The target is a HicA family toxin from the Terrabacteria group, the toxin half of an addiction module, and the sequence here may be just one domain of it. Its site combines two helices with neighboring loops and the edge of a strand. The binder is a nanobody, numbered sequentially along its chain rather than by an antibody scheme. All structures and changes in binding are predictions, not measurements.

Target: MAQRPKRATGRQLVRALERLGWRVDRTKGSHHIMRHPEFRRTTLSIPVHGNQALPIGTLMNILKDAQVDVERFNELV

Starting nanobody: QVQLVETGGGLVQPGGSLRLSCTASGFEAKSQLMTWYRQAPGKQRELVAVISMSVDFPNYTDSVRGRFTISRDNTKNMVYLQMNSLKPEDTAVYYCNVLTPSSWGQGTQVTVSS

Predicted complex (target, then binder):
């Protein structure tokens, strides 16, 4: 059964990805640009807007790009 | 589908060491991160360590940094967790997994008690 992601702010997602070894490379406007040495061809763009939760579609797209399924994400937040 | 088998758990005294092993089968080269999680009685499962499959880039949760070492053997599709300076709070069932869709294995019990 597919699990739905927990609601998360952009900052919470950045922290979860940092636990997996992603690092913020730079900031572009409100977006944190993240890289991982294992996934050299992939960059992630995480919108960070204070305490505002990410839209679910945005969160799901970022998780897909980071190769993190929802259940594993829910274990990180 | 990836299948995961954890071994190497046991009963040890505080300050002791254990080495856990994780064998992954059905694994394709597409998934590049392997993880160890643990779940203590009455607690949620938590991430312990992460290792990249092709680069030497381990990462650890703060409570185990400096005490635990994650490593891998590419020729055998195995990942290890060397646990040193064990404390009672490290008592848990330890699981390895991947970050793509997969099921949890049975895990391996680690008990740190005098």
């Amino acid at each position: 059964m597919a699990q739905r992601p927990k609601r998360a702010t952009g900052r919470q997602l950045v922290r979860a990805l940092e636990r997996l070894g992603w690092r913020v490379d730079r900031t572009k406007g409100s977006h944190h640009i993240m890289r991982h040495p294992e996934f050299r061809r992939t960059t992630l763009s995480i919108p960070v807007h204070g305490n505002q939760a990410l839209p679910i579609g945005t969160l799901m797209n970022i998780l897909k790009d980071a190769q993190v399924d929802v259940e594993r994400f829910n274990e990180l937040v | 589908q990836v299948q995961l088998v954890e071994t190497g758990g046991g009963l040890v005294q505080p300050g002791g060491s254990l080495r856990l092993s994780c064998t992954a089968s059905g694994f394709e080269a597409k998934s590049q991160l392997m993880t160890w999680y643990r779940q203590a009685p009455g607690k949620q499962r938590e991430l312990v360590a992460v290792i990249s499959m092709s680069v030497d880039f381990p990462n650890y949760t703060d409570s185990v940094r400096g005490r635990f070492t994650i490593s891998r053997d590419n020729t055998k599709n195995m990942v290890y967790l060397q646990m040193n300076s064990l404390k009672p709070e490290d008592t848990a069932v330890y699981y390895c997994n991947v970050l793509t869709p997969s099921s949890w294995g049975q895990g391996t019990q680690v008990t740190v008690s005098s």

In the starting model, the nanobody's CDR1 and CDR2 meet the target loop running from His36 to Phe39, while CDR3 and the framework lie against the helices around target Leu20 and Arg72. Each mutant is compared with the baseline, the best design up to that point.

Problem: Rank Q32N, in CDR1, against the baseline: which is predicted to bind more strongly?

Solution: The baseline, which is kept. Binder Gln32 rests against target Glu38 and Phe39. Asparagine has the same amide on a shorter stem and may not reach as well, but the mutant cannot be placed reliably enough to tell.

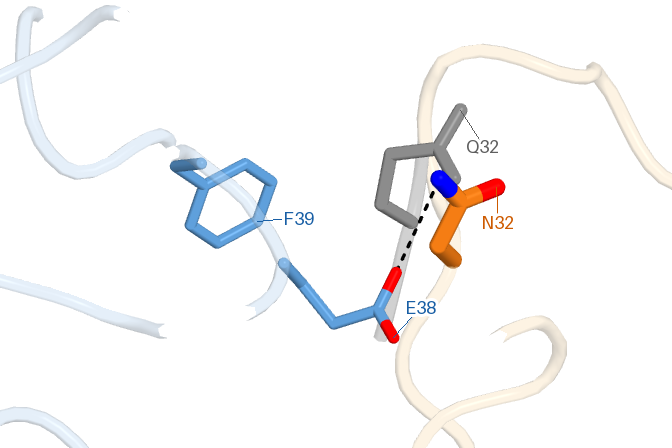
Q32N beside target Glu38 and Phe39, with the old side chain gray, the new one orange and target residues blue. Throughout, dashed lines are the polar contacts of just the one model drawn; the text counts only contacts that most of the models share.

Problem: Would S52G, in CDR2, be expected to raise or lower binding?

Solution: Raise it greatly, most likely, and this mutant becomes the baseline. Binder Ser52 presses against target Glu38, whereas glycine only grazes it. A backbone hydrogen bond between binder Leu99 and target Asp69 also disappears. Lost contacts do not explain a gain, but removing the side chain may relieve crowding or let CDR2 bend more comfortably around Glu38.

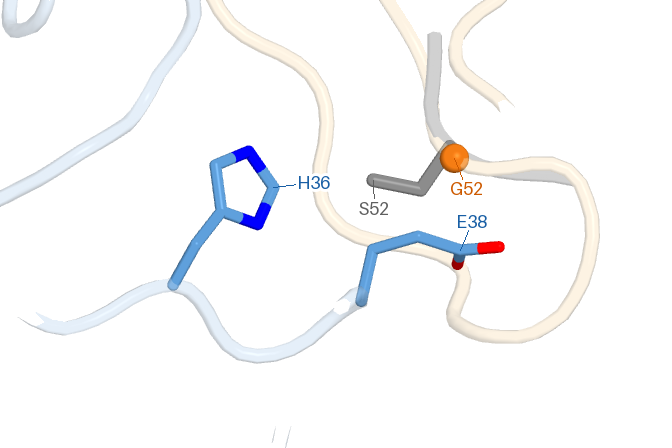
S52G with target His36 and Glu38.

Problem: If L33P is made in CDR1, does predicted binding suffer?

Solution: Yes, severely. Binder Leu33 lies against target Glu38 and Phe39, and with proline the model finds no dependable arrangement. Proline has less nonpolar reach and restricts the backbone, either of which could unsettle this contact.

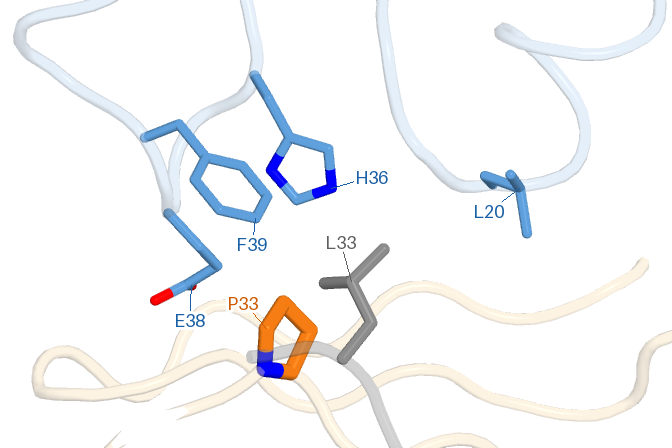
L33P with target Leu20, His36, Glu38 and Phe39.

Problem: Is there any binding benefit from L33F?

Solution: None; it is predicted to be a major liability. How this mutant sits on the target is uncertain. Phenylalanine keeps the nonpolar character of binder Leu33, so the space beside target Glu38 and Phe39 probably demands a particular shape too.

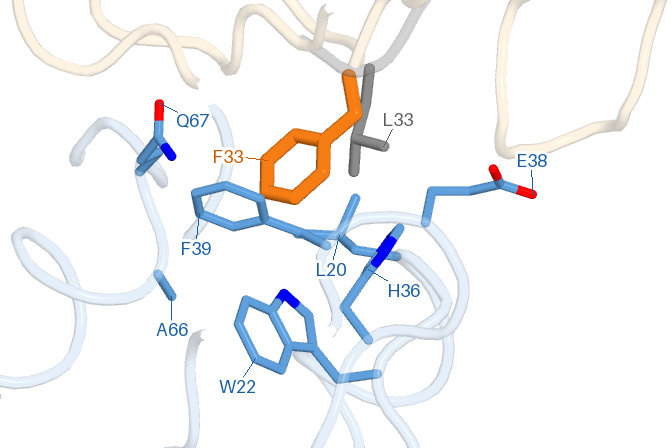
L33F among target Leu20, Trp22, His36, Glu38 and Phe39.

Problem: With Gly52 in the binder, does Q32N bind more tightly or more loosely than the baseline?

Solution: More tightly, by prediction, so Asn32 is carried forward. Both Gln32 and Asn32 now hydrogen-bond through the backbone to target Glu38. Elsewhere, binder Arg45 gains a salt bridge to target Glu75, and binder Leu99 leaves target Leu20. The local contacts do not explain the gain, though the nanobody may settle a little differently. The same change loses when position 52 is serine, so its value seems to depend on its surroundings.

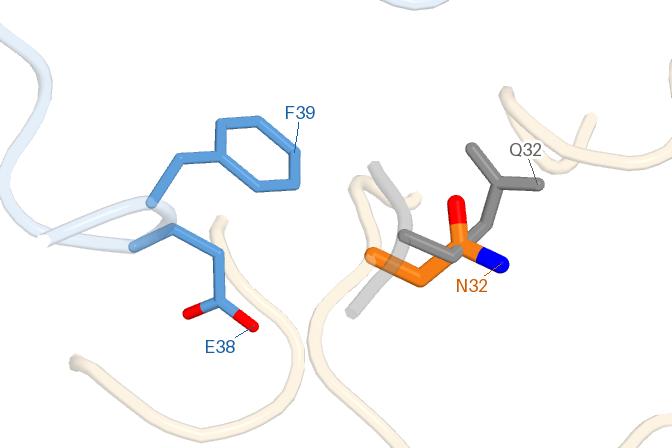
Q32N with target Glu38 and Phe39.

Problem: Would M53Y, in CDR2, bind better or worse than the baseline?

Solution: Far worse, the prediction says. Tyrosine keeps the backbone hydrogen bond from binder Met53 to target Glu38 and adds contact with Glu38 and Phe39. However, binder Ser31 and Asn32 lose their hydrogen bonds to Glu38, and Ser31 no longer nestles against it. The rigid ring seems to win its place by displacing CDR1.

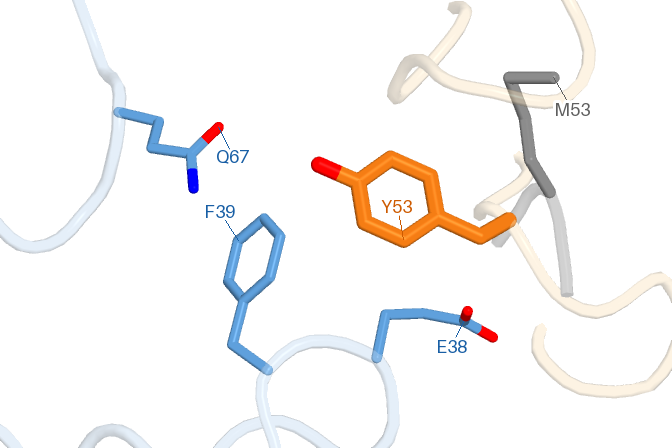
M53Y with target Glu38, Phe39 and Gln67.

Problem: Between L33Y and the baseline, which appears stronger?

Solution: The baseline, by a wide predicted margin. Where binder Leu33 touches target Glu38 and Phe39, tyrosine reaches to Leu20, His36, Phe39 and Val68, and hydrogen-bonds to Trp22 and the Ala66 backbone. Binder Leu99 also regains target Leu20. Yet binder Ser31 and Asn32 let go of Glu38. Together with L33F, this suggests that an aromatic ring is too bulky here, however rich its own contacts look.

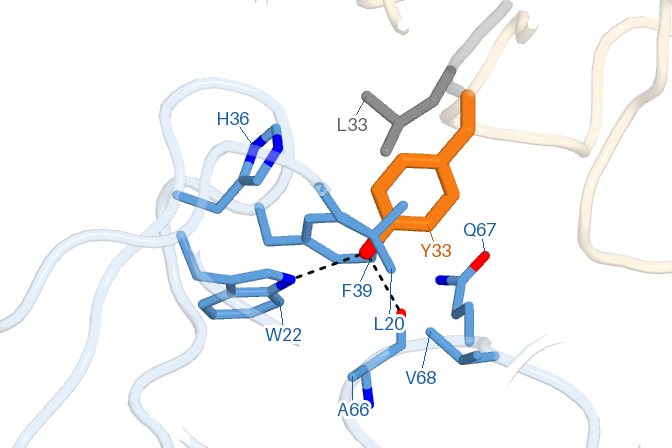
L33Y among target Leu20, Trp22, His36, Phe39, Ala66 and Val68.

Problem: Is V55L, in CDR2, likely to raise or lower binding?

Solution: It is predicted to lower it sharply. Like binder Val55, leucine touches target Pro37 and Glu38 and makes a backbone hydrogen bond to Glu38. The visible loss is in CDR1, where binder Ser31 and Asn32 part from Glu38. Even a modestly longer side chain may shift how the loops close around that glutamate.

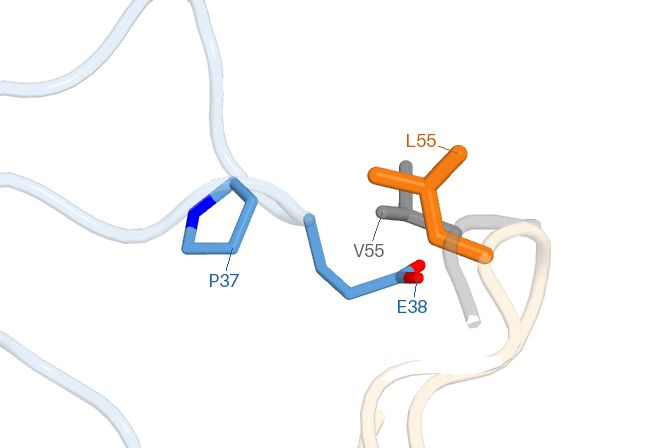
V55L with target Pro37 and Glu38.

Problem: Would binding suffer with V55Y?

Solution: Yes, heavily, in the model. Tyrosine keeps the contact with target Pro37 and the backbone hydrogen bond to Glu38, but neither it nor binder Ser31 lies snugly against Glu38 any longer. As with leucine, extra size appears to spoil a fit that suits compact valine.

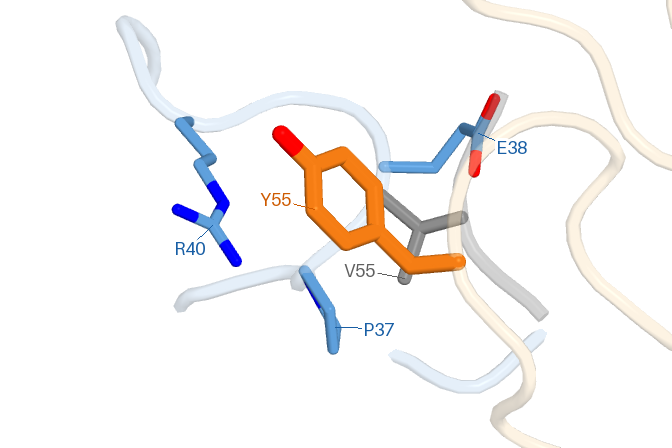
V55Y with target Pro37, Glu38 and Arg40.

Problem: Does F57V, in CDR2, bring any benefit?

Solution: No, it carries a large predicted cost. The ring of binder Phe57 spans target Gly21 and Pro37, while valine reaches only Pro37. Glycine leaves an open patch of backbone that a flat ring can cover, and valine is probably too short to do so.

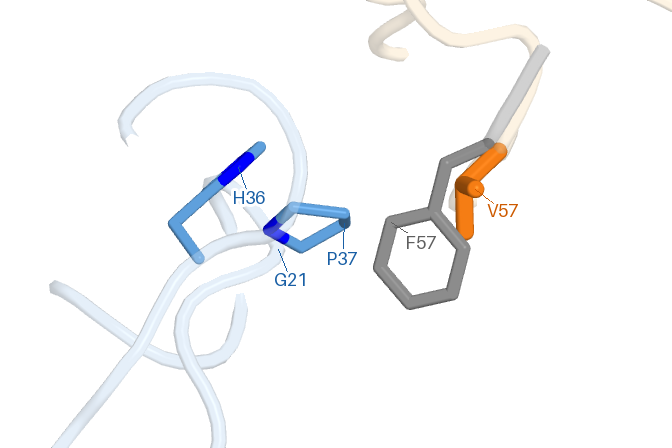
F57V with target Gly21, His36 and Pro37.

Problem: Does the F57L mutant hold the target more tightly or more loosely than the baseline?

Solution: More loosely, according to the prediction. Leucine also keeps target Pro37 and gives up Gly21, and binder Val55 slips off the side of target Glu38. The penalty is milder than with valine, consistent with leucine replacing more of the ring's nonpolar surface.

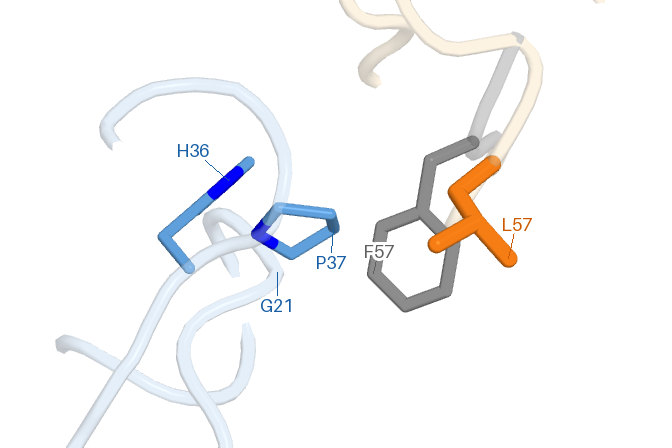
F57L with target Gly21, His36 and Pro37.

Problem: Would G52L bind better or worse than the baseline?

Solution: It is expected to bind much worse. Binder Gly52 just brushes target Glu38, and the leucine mutant yields no trustworthy complex. If even serine crowds this spot, leucine presumably has no room at all.

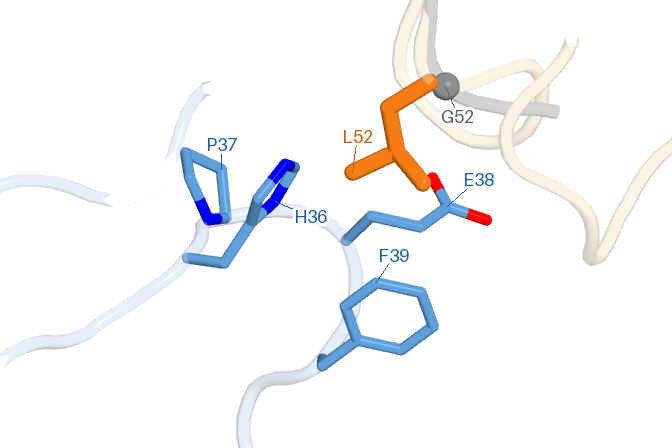
G52L laid onto the baseline's pose, with target His36, Pro37, Glu38 and Phe39.

Problem: Rank L99W, in CDR3, against the baseline: which binds more strongly?

Solution: The mutant is predicted to be stronger and becomes the baseline. Binder Leu99 touches target Phe39 and Gln67. Tryptophan instead lies against target Leu20, Val68 and Arg72, hydrogen-bonds to the Gln67 backbone, and makes a backbone hydrogen bond to Arg72. Its broad ring can cover nonpolar surface while donating a hydrogen bond, which plausibly outweighs the loss of close contact between binder Val55 and target Glu38.

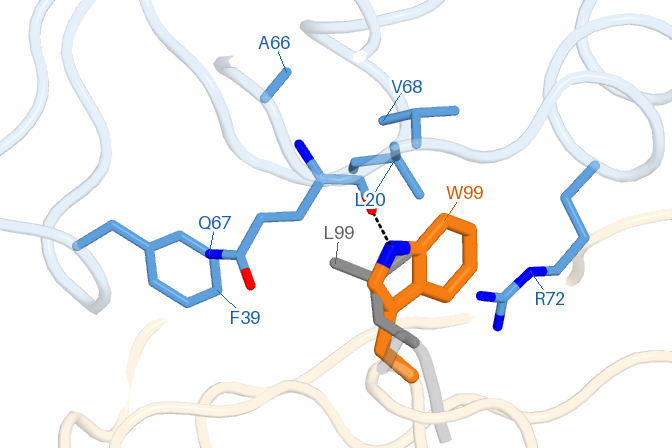
L99W among target Leu20, Phe39, Gln67, Val68 and Arg72.

Problem: Should V50H, in CDR2, raise or lower binding?

Solution: Lower it, by prediction. Histidine keeps the contact of binder Val50 with target Leu20 and adds a hydrogen bond to the Arg19 backbone. Binder Gln44, Phe57 and Thr100 newly touch target Glu75, His36 and Gln67, respectively. But binder Leu47 leaves target Arg19 and Leu76, and binder Asn59 loses its bond to the target's Glu18 backbone. The larger, polar ring may tilt the nanobody off these helices.

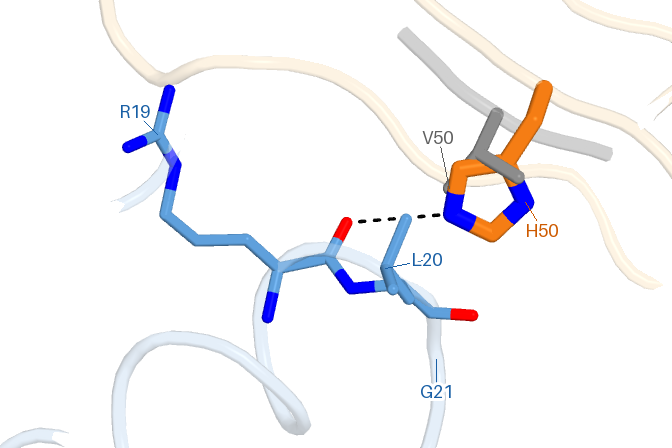
V50H with target Arg19, Leu20 and Gly21.

Problem: If G52I is made, does binding suffer?

Solution: Yes, the predicted drop is steep, and the mutant's position on the target is unresolved. Isoleucine branches right next to the backbone, likely crowding target Glu38 where binder Gly52 leaves space.

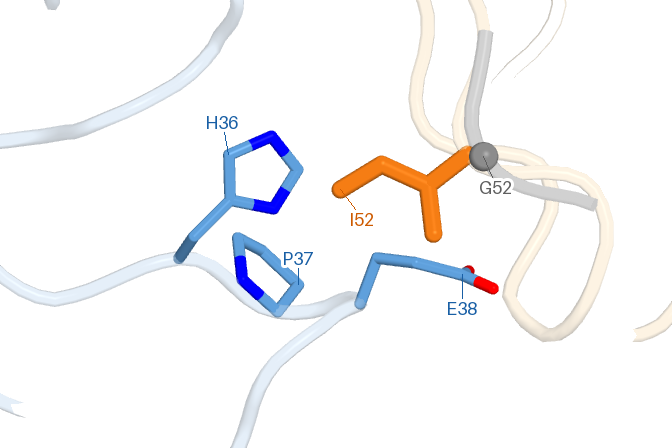
G52I laid onto the baseline's pose, with target His36, Pro37 and Glu38.

Problem: Is anything gained from W99V?

Solution: No, predicted binding falls a long way. Valine touches only target Arg72, giving up tryptophan's hydrogen bonds and its cover of Leu20 and Val68. Binder Val55 regains close contact with target Glu38, but binder Arg45 loses a salt bridge to target Glu71, and binder Ser102 its hydrogen bond to Arg72. A large side chain here seems to steady its neighbors as well.

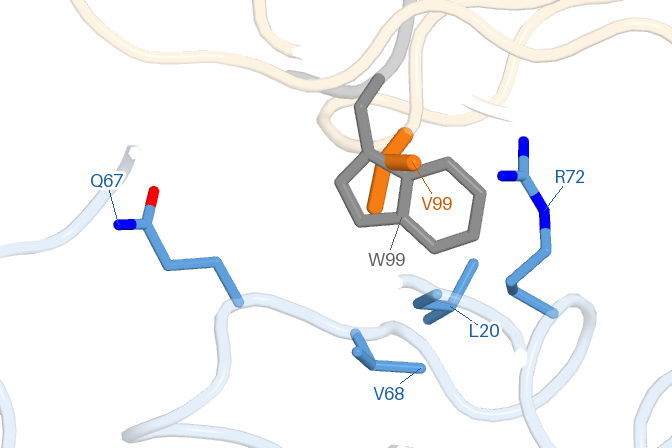
W99V with target Leu20, Gln67, Val68 and Arg72.

Problem: Does S54D, in CDR2, bind more tightly or more loosely than the baseline?

Solution: Far more loosely, as computed. Binder Ser54 hydrogen-bonds to target Glu38 through both its backbone and its hydroxyl. No convincing binding mode emerges for aspartate, which would replace a hydrogen-bond donor with a negative charge likely to repel the glutamate.

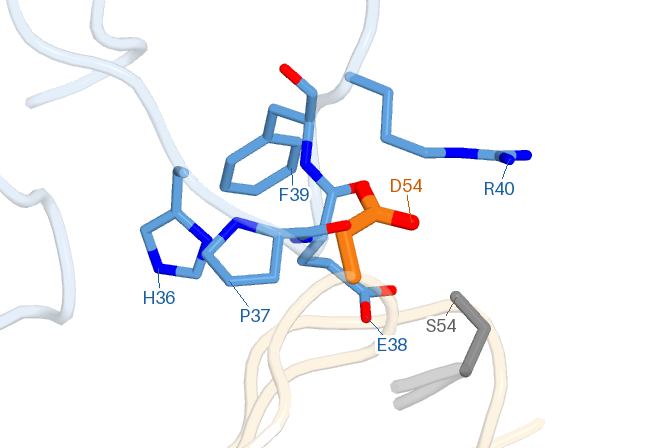
S54D laid onto the baseline's pose, with target Pro37, Glu38, Phe39 and Arg40.

Problem: Would G52Y fare better or worse than the baseline?

Solution: Much worse in predicted binding, and the model cannot seat it with any certainty. Tyrosine puts a whole ring where binder Gly52 skims target Glu38. Serine, leucine, isoleucine and tyrosine all trail glycine, suggesting that this position is best left without a side chain.

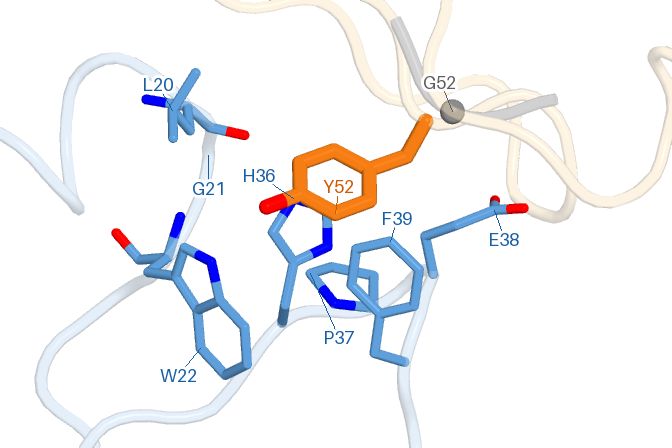
G52Y laid onto the baseline's pose, with target Leu20, His36, Pro37 and Glu38.

Problem: With Trp99 in the binder, which binds more strongly, V55Y or the baseline?

Solution: The baseline is predicted to be far stronger. Binder Val55 touches target Pro37 and hydrogen-bonds through its backbone to Glu38, while the tyrosine mutant has no well-defined placement. Tryptophan in CDR3 apparently does nothing to make room for a ring in this part of CDR2.

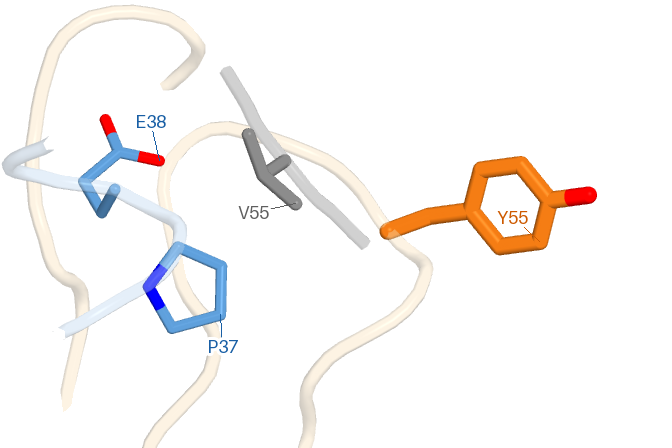
V55Y laid onto the baseline's pose, with target Pro37 and Glu38.

The best design overall is Q32N/S52G/L99W. It is predicted to bind far better than the starting nanobody, and its interface is modelled with confidence.

Final nanobody: QVQLVETGGGLVQPGGSLRLSCTASGFEAKSNLMTWYRQAPGKQRELVAVIGMSVDFPNYTDSVRGRFTISRDNTKNMVYLQMNSLKPEDTAVYYCNVWTPSSWGQGTQVTVSS

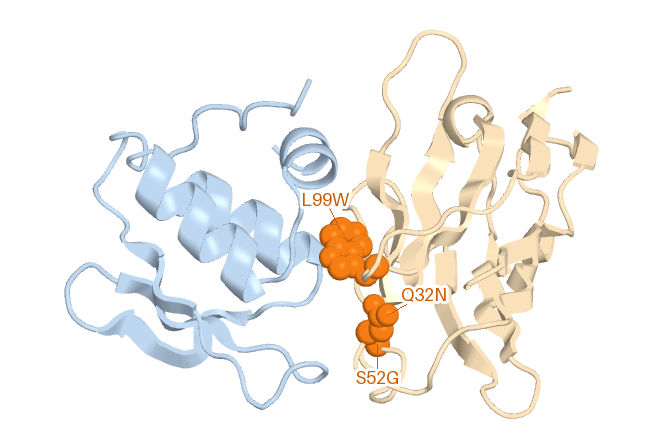
The whole final complex, with the target pale blue, the binder pale orange and side chains that differ from the start as orange spheres.

Above all, the predictions favor a close fit around target Glu38, held by hydrogen bonds from binder Ser31, Asn32, Met53, Ser54 and Val55. In the binder, that means glycine at 52, a small neutral donor at 54, compact valine at 55, leucine at 33 and methionine rather than tyrosine at 53. Asparagine at 32 is favored once Gly52 is present.

Large rings are favored at binder position 57, where phenylalanine covers target Pro37, and at 99, where tryptophan lies across target Leu20, Val68 and Arg72. Small, nonpolar Val50 suits target Leu20. Binder Leu47, Asn59, Asn97, Ser102 and Arg45 complete the modelled hold on the helices, Arg45 by pairing with target Glu71 and Glu75, though none of these is tested directly.

The predictions argue against a side chain at binder position 52, negative charge at 54, proline at 33, added bulk at 33, 50, 53 or 55, and shrinking 57 or 99. New contacts tend not to pay when they come at the cost of the hydrogen bonds around target Glu38.